# A minibinder for flagellar FliJ

Our target was the flagellar FliJ protein from Eubacteriales.

Target sequence: MKKFHFRLEQVLQQKIKQEEQALLEQAKAQEEYSRCEKELAATRDKLEESYQTAQLGLRPEDQLYMLMFRDSLRELRERQMRNLQRANEILQNRIKISMKARQERKIFEKLKEKQLMEYRELQLFLEQKEIDELATMSYARGTHQSGVF

Starting binder: SEEIEREVARVLELLQLVVDADVQINRAEDEMEEAAGGGERGERRAAKAAAKIRRLRRKKRGIARVLREEIKFPGLPPTLVAIARRIIRRAA

Co-folded model of the target and the binder:
């Protein structure tokens, strides 16, 4: 008997490799998104801390310094918000690519499974045919009526 | 001079009002994010926060119009005028 061979095994292995690469790219995009998220959170904390600093009794030059400091933090926050949004867009794109690569891999896995089932059914049919041929040879010495059940 | 000092104090006061509005906007934005996905109660809270943000942005624009005229006063420190112009631009 021939061993089972899946004709598209090389294509299936290519799809597995493509899915693995897509998951690697998704993981990189997730890490960058998380870095941007932490960076923005740190800037938001600094801004909140600056708002809790008392303004009473400050000299005009100290008030100006605090305004300039908050202004620079707000500008940094806005850049970081844009960076986070950009990182999220990349991440969503990588997720889509990974989902598509998984779906394509599953198509070829299901095709392989189907062909394996067809191969097994053929092997069972050939075995049954061989058994029936042996029963016919026994008929030469008696009746084949037991083969009806 | 005392005239310049009074005008510096007035510009600083207006700038602080913009900062106060920005704090309230930031907190309202956080409320909108927290309310997301909270069903009908969450949608009501988010709409309330959005209305507050719109009102505060209108207030900022009003303060910015006043600031545009106040920073024309001669003799104001250049650094004060520079930060005021940045804040006015963001309030647009």
């Amino acid at each position: 008997m021939k061993k089972f061979h899946f004709r598209l095994e090389q294509v299936l292995q290519q799809k597995i490799k493509q899915e693995e690469q897509a998951l690697l790219e998704q993981a990189k995009a997730q890490e960058e998104y998380s870095r941007c998220e932490k960076e923005l959170a740190a800037t938001r904390d600094k801004l909140e801390e600056s708002y809790q600093t008392a303004q009473l009794g400050l000299r005009p030059e100290d008030q100006l310094y605090m305004l300039m400091f908050r202004d620079s933090l707000r500008e940094l926050r806005e850049r970081q918000m844009r960076n986070l949004q950009r990182a999220n867009e990349i991440l969503q794109n990588r997720i889509k690519i990974s989902m598509k690569a998984r779906q394509e891999r599953k198509i070829f896995e299901k095709l392989k499974e189907k062909q394996l089932m067809e191969y097994r059914e053929l092997q069972l049919f050939l075995e049954q045919k061989e058994i029936d041929e042996l029963a016919t040879m026994s008929y030469a010495r008696g009746t084949h009526q037991s083969g009806v059940f | 001079s005392e005239e310049i000092e009074r005008e510096v104090a007035r510009v600083l006061e207006l700038l602080q009002l913009v900062v106060d509005a920005d704090v309230q906007i930031n907190r309202a934005e956080d409320e909108m994010e927290e309310a997301a996905g909270g069903g009908e109660r969450g949608e009501r809270r988010a709409a309330k926060a959005a209305a507050k943000i719109r009102r505060l942005r209108r207030k900022k624009r009003g303060i910015a119009r006043v600031l545009r005229e106040e920073i024309k006063f001669p003799g104001l420190p250049p650094t004060l005028v520079a930060i005021a112009r940045r804040i006015i631009r963001r309030a647009a």

Every structure and binding effect you will meet here was computed, not measured.

## The hydrophobic patch and the target's Tyr51

We began with I83R, and the prediction was that, should this edit be made, recognition of the target would deteriorate sharply. Ile83, on the binder's third helix, had rested against the target's Met68 and Asp71. With arginine, no reliable binding arrangement emerged. Presumably a charge was hard to bury there, even beside an aspartate.

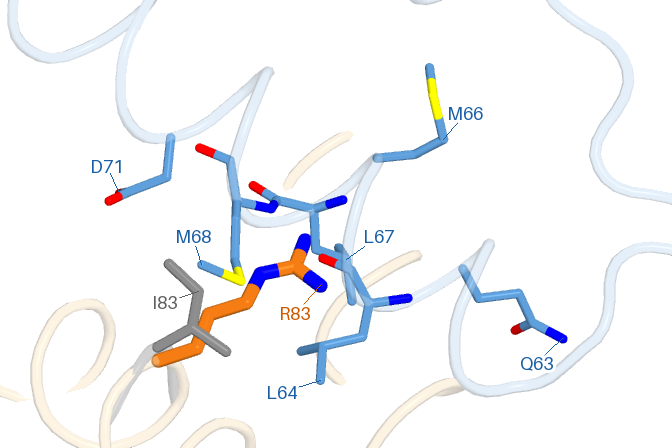
I83R laid onto the earlier pose, with the old side chain gray, the new one orange, and target residues including Met68 and Asp71 blue. Dashes in these pictures mark polar contacts in a single prediction; the description keeps to bonds found in a majority of the models.

Provided V23K was present, the binder's predicted hold tightened, and we carried the edit forward. On the binder's first helix, valine and lysine both touched the target's Tyr51. Lysine's longer carbon chain may have lain better along the aromatic ring.

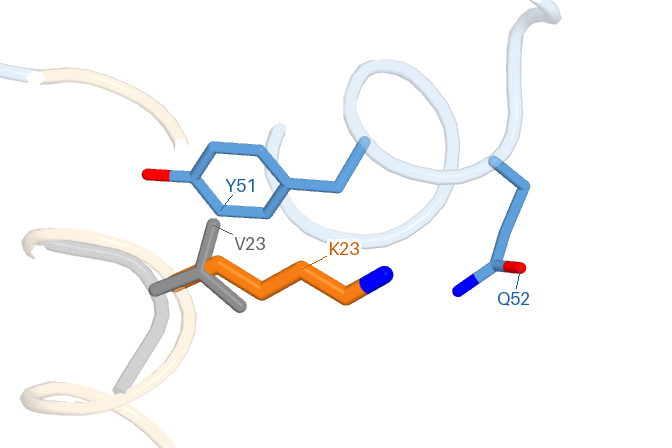
V23K beside the target's Tyr51 and Gln52.

Where D22E+L80K was made, predicted affinity fell steeply, so we kept neither edit. The binder's Asp22 had formed a salt bridge with the target's Arg74, and its Leu80 had met the target's Leu64. This candidate could not be placed reliably. You might suspect the lysine facing a hydrophobic neighbour, but the edits were never separated.

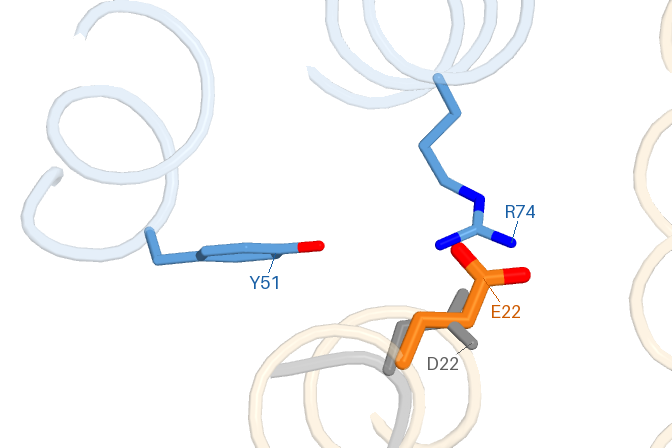
D22E laid onto the earlier pose, near the target's Tyr51 and Arg74.

## Along the binder's first helix

For V19E, the verdict was a binder likely on par with the best design so far, so valine stayed. The binder's Val19 had leaned on the target's Tyr51 and Arg70. Glutamate instead touched the target's Leu67 and made salt bridges with its Arg70 and Arg74. Perhaps the cost of dehydrating and ordering a flexible, charged side chain cancelled that attraction.

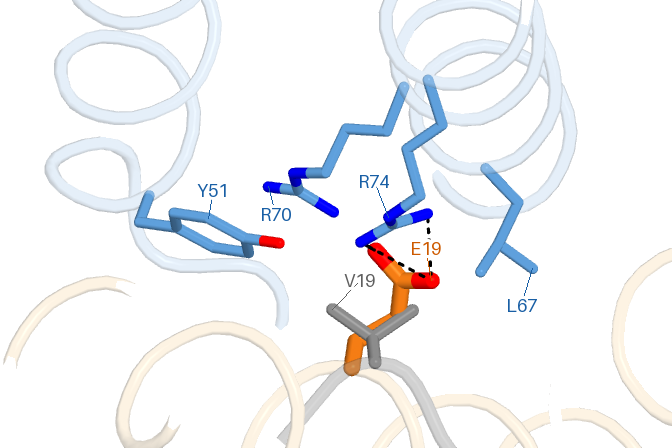
V19E among the target's Tyr51, Leu67, Arg70 and Arg74.

The K23N candidate was predicted to bind worse, and we retained lysine. Asparagine still reached the target's Tyr51, but the binder shifted: its Ile83 left the target's Leu67, and its Arg86 lost a salt bridge to the target's Glu75. A short polar side chain may have supported the tyrosine poorly.

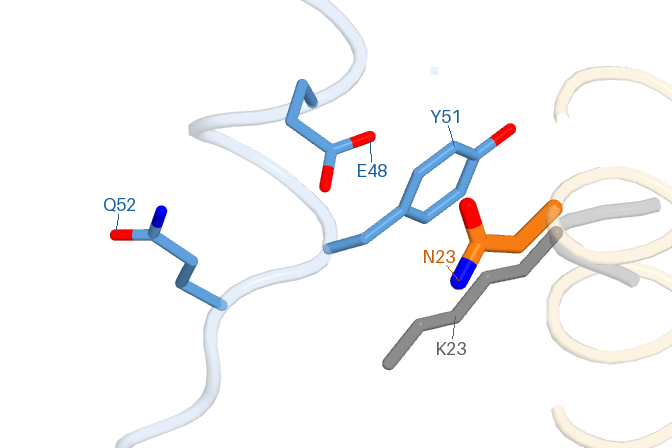
K23N near the target's Glu48, Tyr51 and Gln52.

Should L12W be made, recognition was expected to deteriorate greatly, so leucine remained. The binder's Leu12 had nestled against the target's Pro60 and Gln63, whereas tryptophan gave no trustworthy complex. Its ring was plausibly too bulky for that spot.

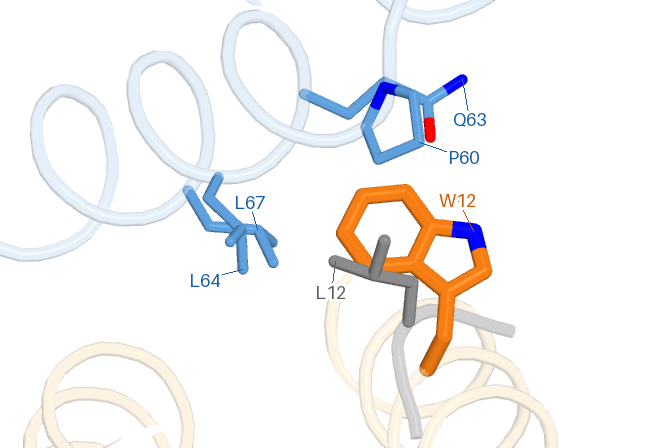
L12W beside the target's Pro60, Gln63, Leu64 and Leu67.

Provided V19D was present, the modelled hold tightened, and this edit joined V23K. In place of valine's contacts with the target's Tyr51 and Arg70, aspartate lay against Leu67 and Arg70, formed salt bridges with Arg70 and Arg74, and made a backbone hydrogen bond with Arg74. Elsewhere, the binder's Gln16 reached the target's Leu67, and its Asn26 engaged the target's Arg77 more fully. Remember that glutamate had paired with the same arginines without benefit. The shorter acid may have placed its charge with less strain.

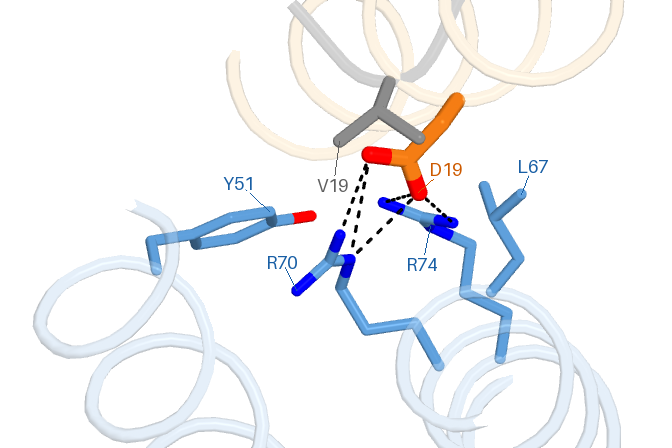
V19D among the target's Tyr51, Leu67, Arg70 and Arg74.

Where Q16S+D19I was made, computed affinity dropped a long way, and we set the pair aside. The binder's Gln16 had hydrogen-bonded to the target's Gln63 and touched its Leu67, while the binder's Asp19 had held the arginines. No dependable arrangement remained. Serine has less reach and isoleucine has no charge, so either edit could have contributed.

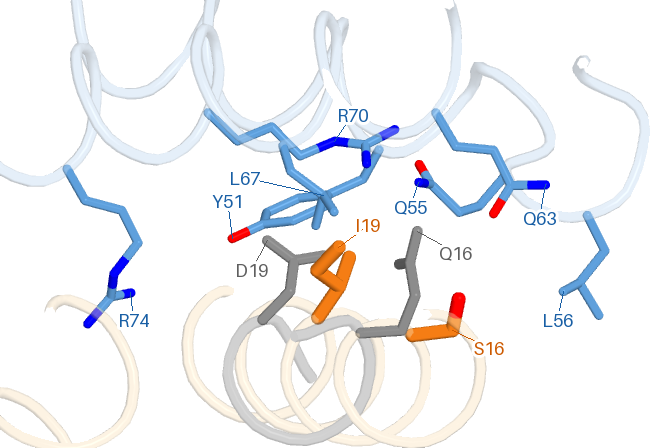
Q16S+D19I with target residues including Gln63, Leu67, Arg70 and Arg74.

## Around the target's Leu64 and Met68

For T79L+I83F, the prediction was a binder likely tighter than the best design so far, and both edits went forward. On the binder's third helix, Thr79 had only grazed the target's Leu64; leucine settled against both Leu64 and Met68. The binder's Ile83 had been touching that same pair, and phenylalanine extended the contact to the target's Leu67 and Asp71.

The binder's first helix adjusted too: its Leu12 gained the target's Leu64, its Leu15 and Gln16 left the target's Leu67, and its Asp19 stopped pressing against the target's Arg70 but kept the salt bridge. Fuller coverage of the hydrophobic patch probably explained the gain, though neither edit could be credited alone.

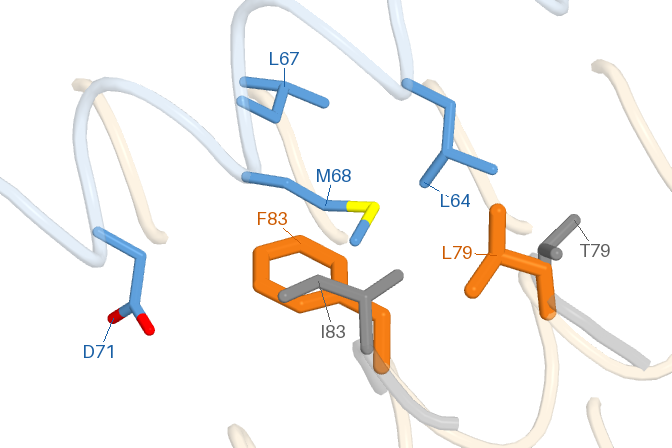
T79L+I83F against the target's Leu64, Leu67, Met68 and Asp71.

## The charged and polar contacts

The K23R candidate bound about equally in the prediction, so lysine stayed. Arginine kept the contact with the target's Tyr51 and added a salt bridge to its Glu48. Meanwhile, the binder's Asp19 traded its backbone hydrogen bond with the target's Arg74 for a hydrogen bond to Tyr51. Those changes apparently balanced out.

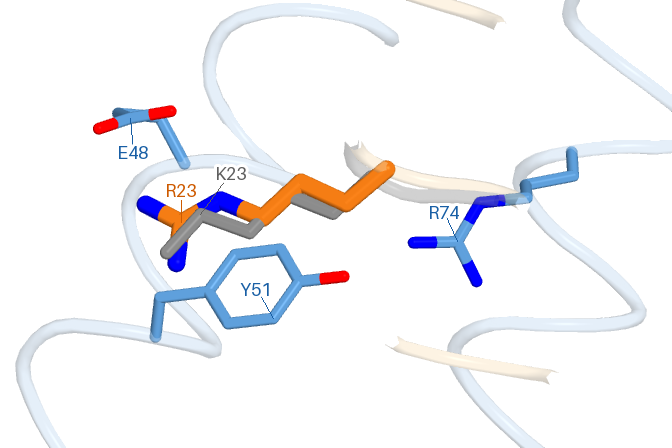
K23R near the target's Glu48, Tyr51 and Arg74.

Should R90H be made, recognition was predicted to continue much as before, and we did not adopt it. The binder's Arg90, near the end of the third helix, had formed salt bridges with the target's Asp71 and Glu75. Histidine made no lasting contact, suggesting that those bridges contributed little, perhaps because the binder's Arg86 served the same acids.

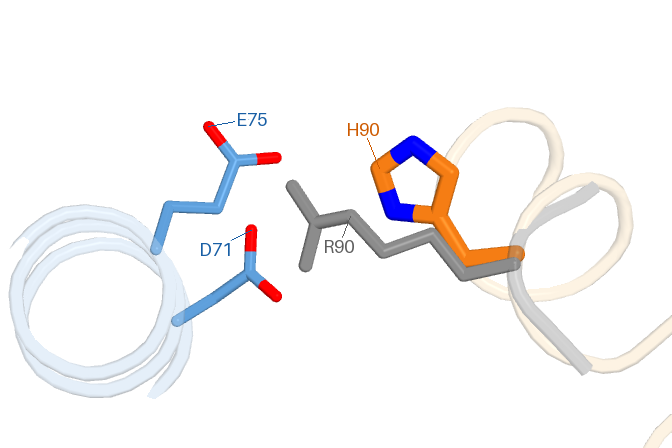
R90H beside the target's Asp71 and Glu75.

Provided D19V+N26A was present, the predicted hold loosened, and we dropped both edits. The binder's Val19 touched the target's Leu67 and Arg70 but gave up aspartate's salt bridges. Its Ala26 kept only the backbone hydrogen bond with the target's Arg77, losing asparagine's other interactions there. The binder's Asp22 picked up a bridge to the target's Arg74 but also approached the like-charged Asp71. The loss fitted the earlier preference for aspartate, although alanine may have shared the blame.

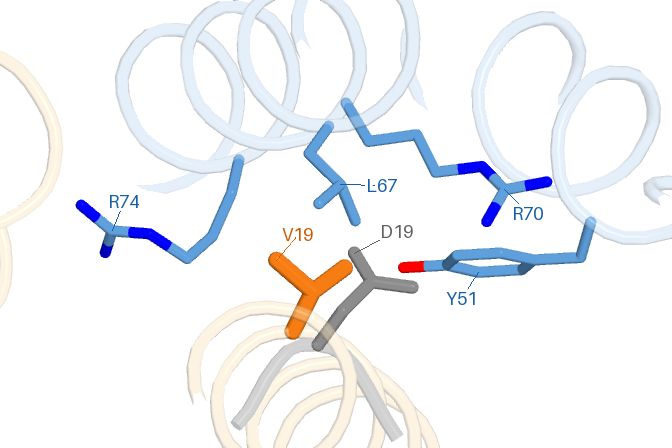
D19V among the target's Tyr51, Leu67, Arg70 and Arg74.

Where E29D was made, modelled affinity was roughly preserved, and glutamate stayed. Glu29, on the binder's first helix, had paired with the target's Arg77. The shorter aspartate lost that bridge and sat near the target's Glu78. You might have expected a penalty; the contacts did not explain its absence.

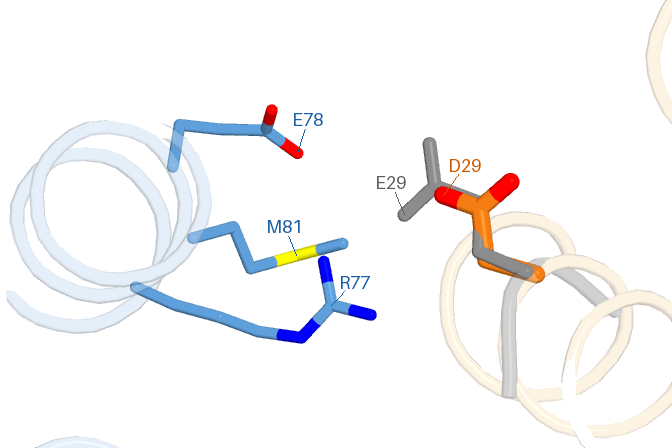
E29D near the target's Arg77, Glu78 and Met81.

For R90K, the forecast was a binder likely level with the best design so far, so we kept arginine. Lysine retained the salt bridges to the target's Asp71 and Glu75 but no longer rested against Glu75. As with histidine, this position seemed undemanding.

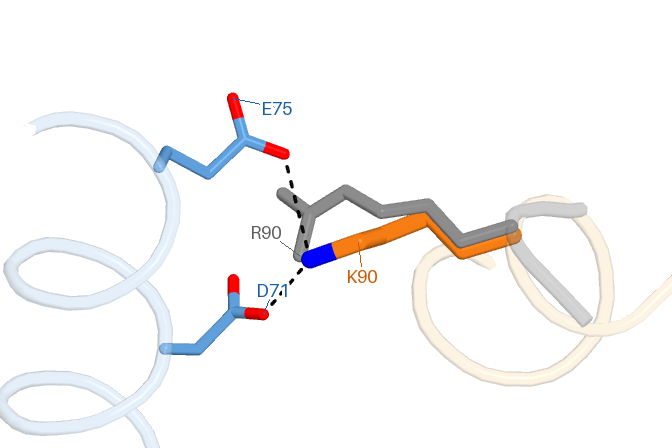
R90K beside the target's Asp71 and Glu75.

## Around the target's Gln63 and Tyr51

The L12W candidate, now built on the updated binder, was predicted to bind worse, and leucine stayed again. This time we could read the contacts: leucine had touched the target's Pro60, Gln63 and Leu64, while tryptophan exchanged Pro60 for Leu67. The binder's Gln16 also lost its hydrogen bond to Gln63, consistent with crowding by the larger ring.

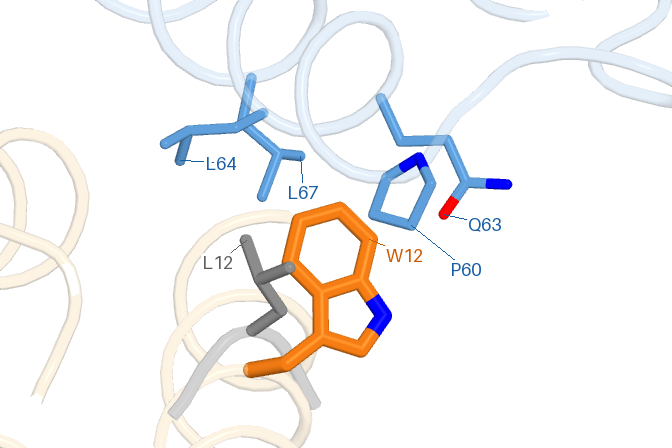
L12W with the target's Pro60, Gln63, Leu64 and Leu67.

Should K23W be made, recognition was expected to remain about the same, and we kept lysine. Tryptophan spread beyond the target's Tyr51 onto its Leu47 and Glu48. The binder's Asp19 gained contact with Tyr51, but both it and the binder's Asn26 lost backbone hydrogen bonds. Since lysine, arginine and tryptophan fared alike, reach seemed to matter more than charge.

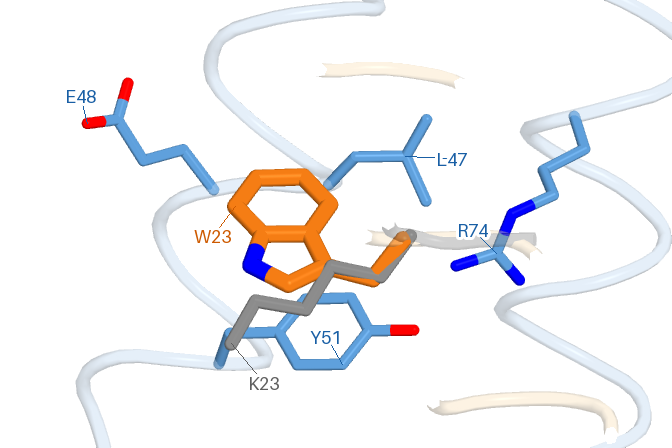
K23W among the target's Leu47, Glu48, Tyr51 and Arg74.

Provided Q16H was present, the computed hold was essentially unchanged, so glutamine remained. Histidine preserved the hydrogen bond to the target's Gln63 and added contact with its Leu67, which apparently brought little extra.

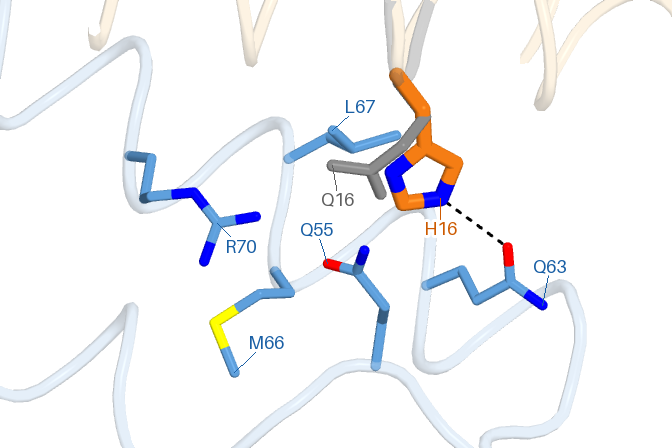
Q16H near target residues including Gln63 and Leu67.

## The interface as a whole

The best design overall carried V19D+V23K+T79L+I83F. It had a confidently modelled interface and was predicted to bind far better than the start.

Final binder: SEEIEREVARVLELLQLVDDADKQINRAEDEMEEAAGGGERGERRAAKAAAKIRRLRRKKRGIARVLREEIKFPGLPPLLVAFARRIIRRAA

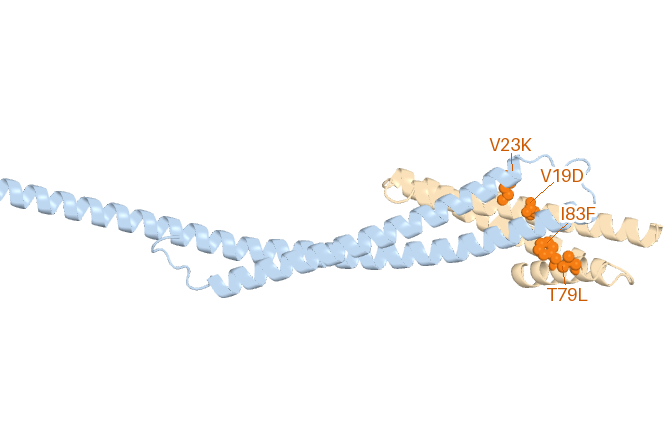
The whole final complex, with the target pale blue, the binder pale orange, and side chains that differ from the start as orange spheres.

So what did this target want? On the binder's third helix, the predictions favored hydrophobic side chains, with Leu79, Leu80 and Phe83 covering the target's Leu64, Leu67 and Met68. On the binder's first helix, they favored a short acid at 19 facing the target's Arg70 and Arg74, a long side chain at 23 against its Tyr51, and leucine at 12 beside its Pro60. Hydrogen-bonding side chains at binder positions 16 and 26 looked worth keeping, although they were removed only in paired edits. Binder positions 29 and 90 tolerated the replacements tried, even at the cost of salt bridges.

In the binder, the predictions argued against arginine at 83, tryptophan at 12 and asparagine at 23 and, less certainly, against lysine at 80 or isoleucine at 19.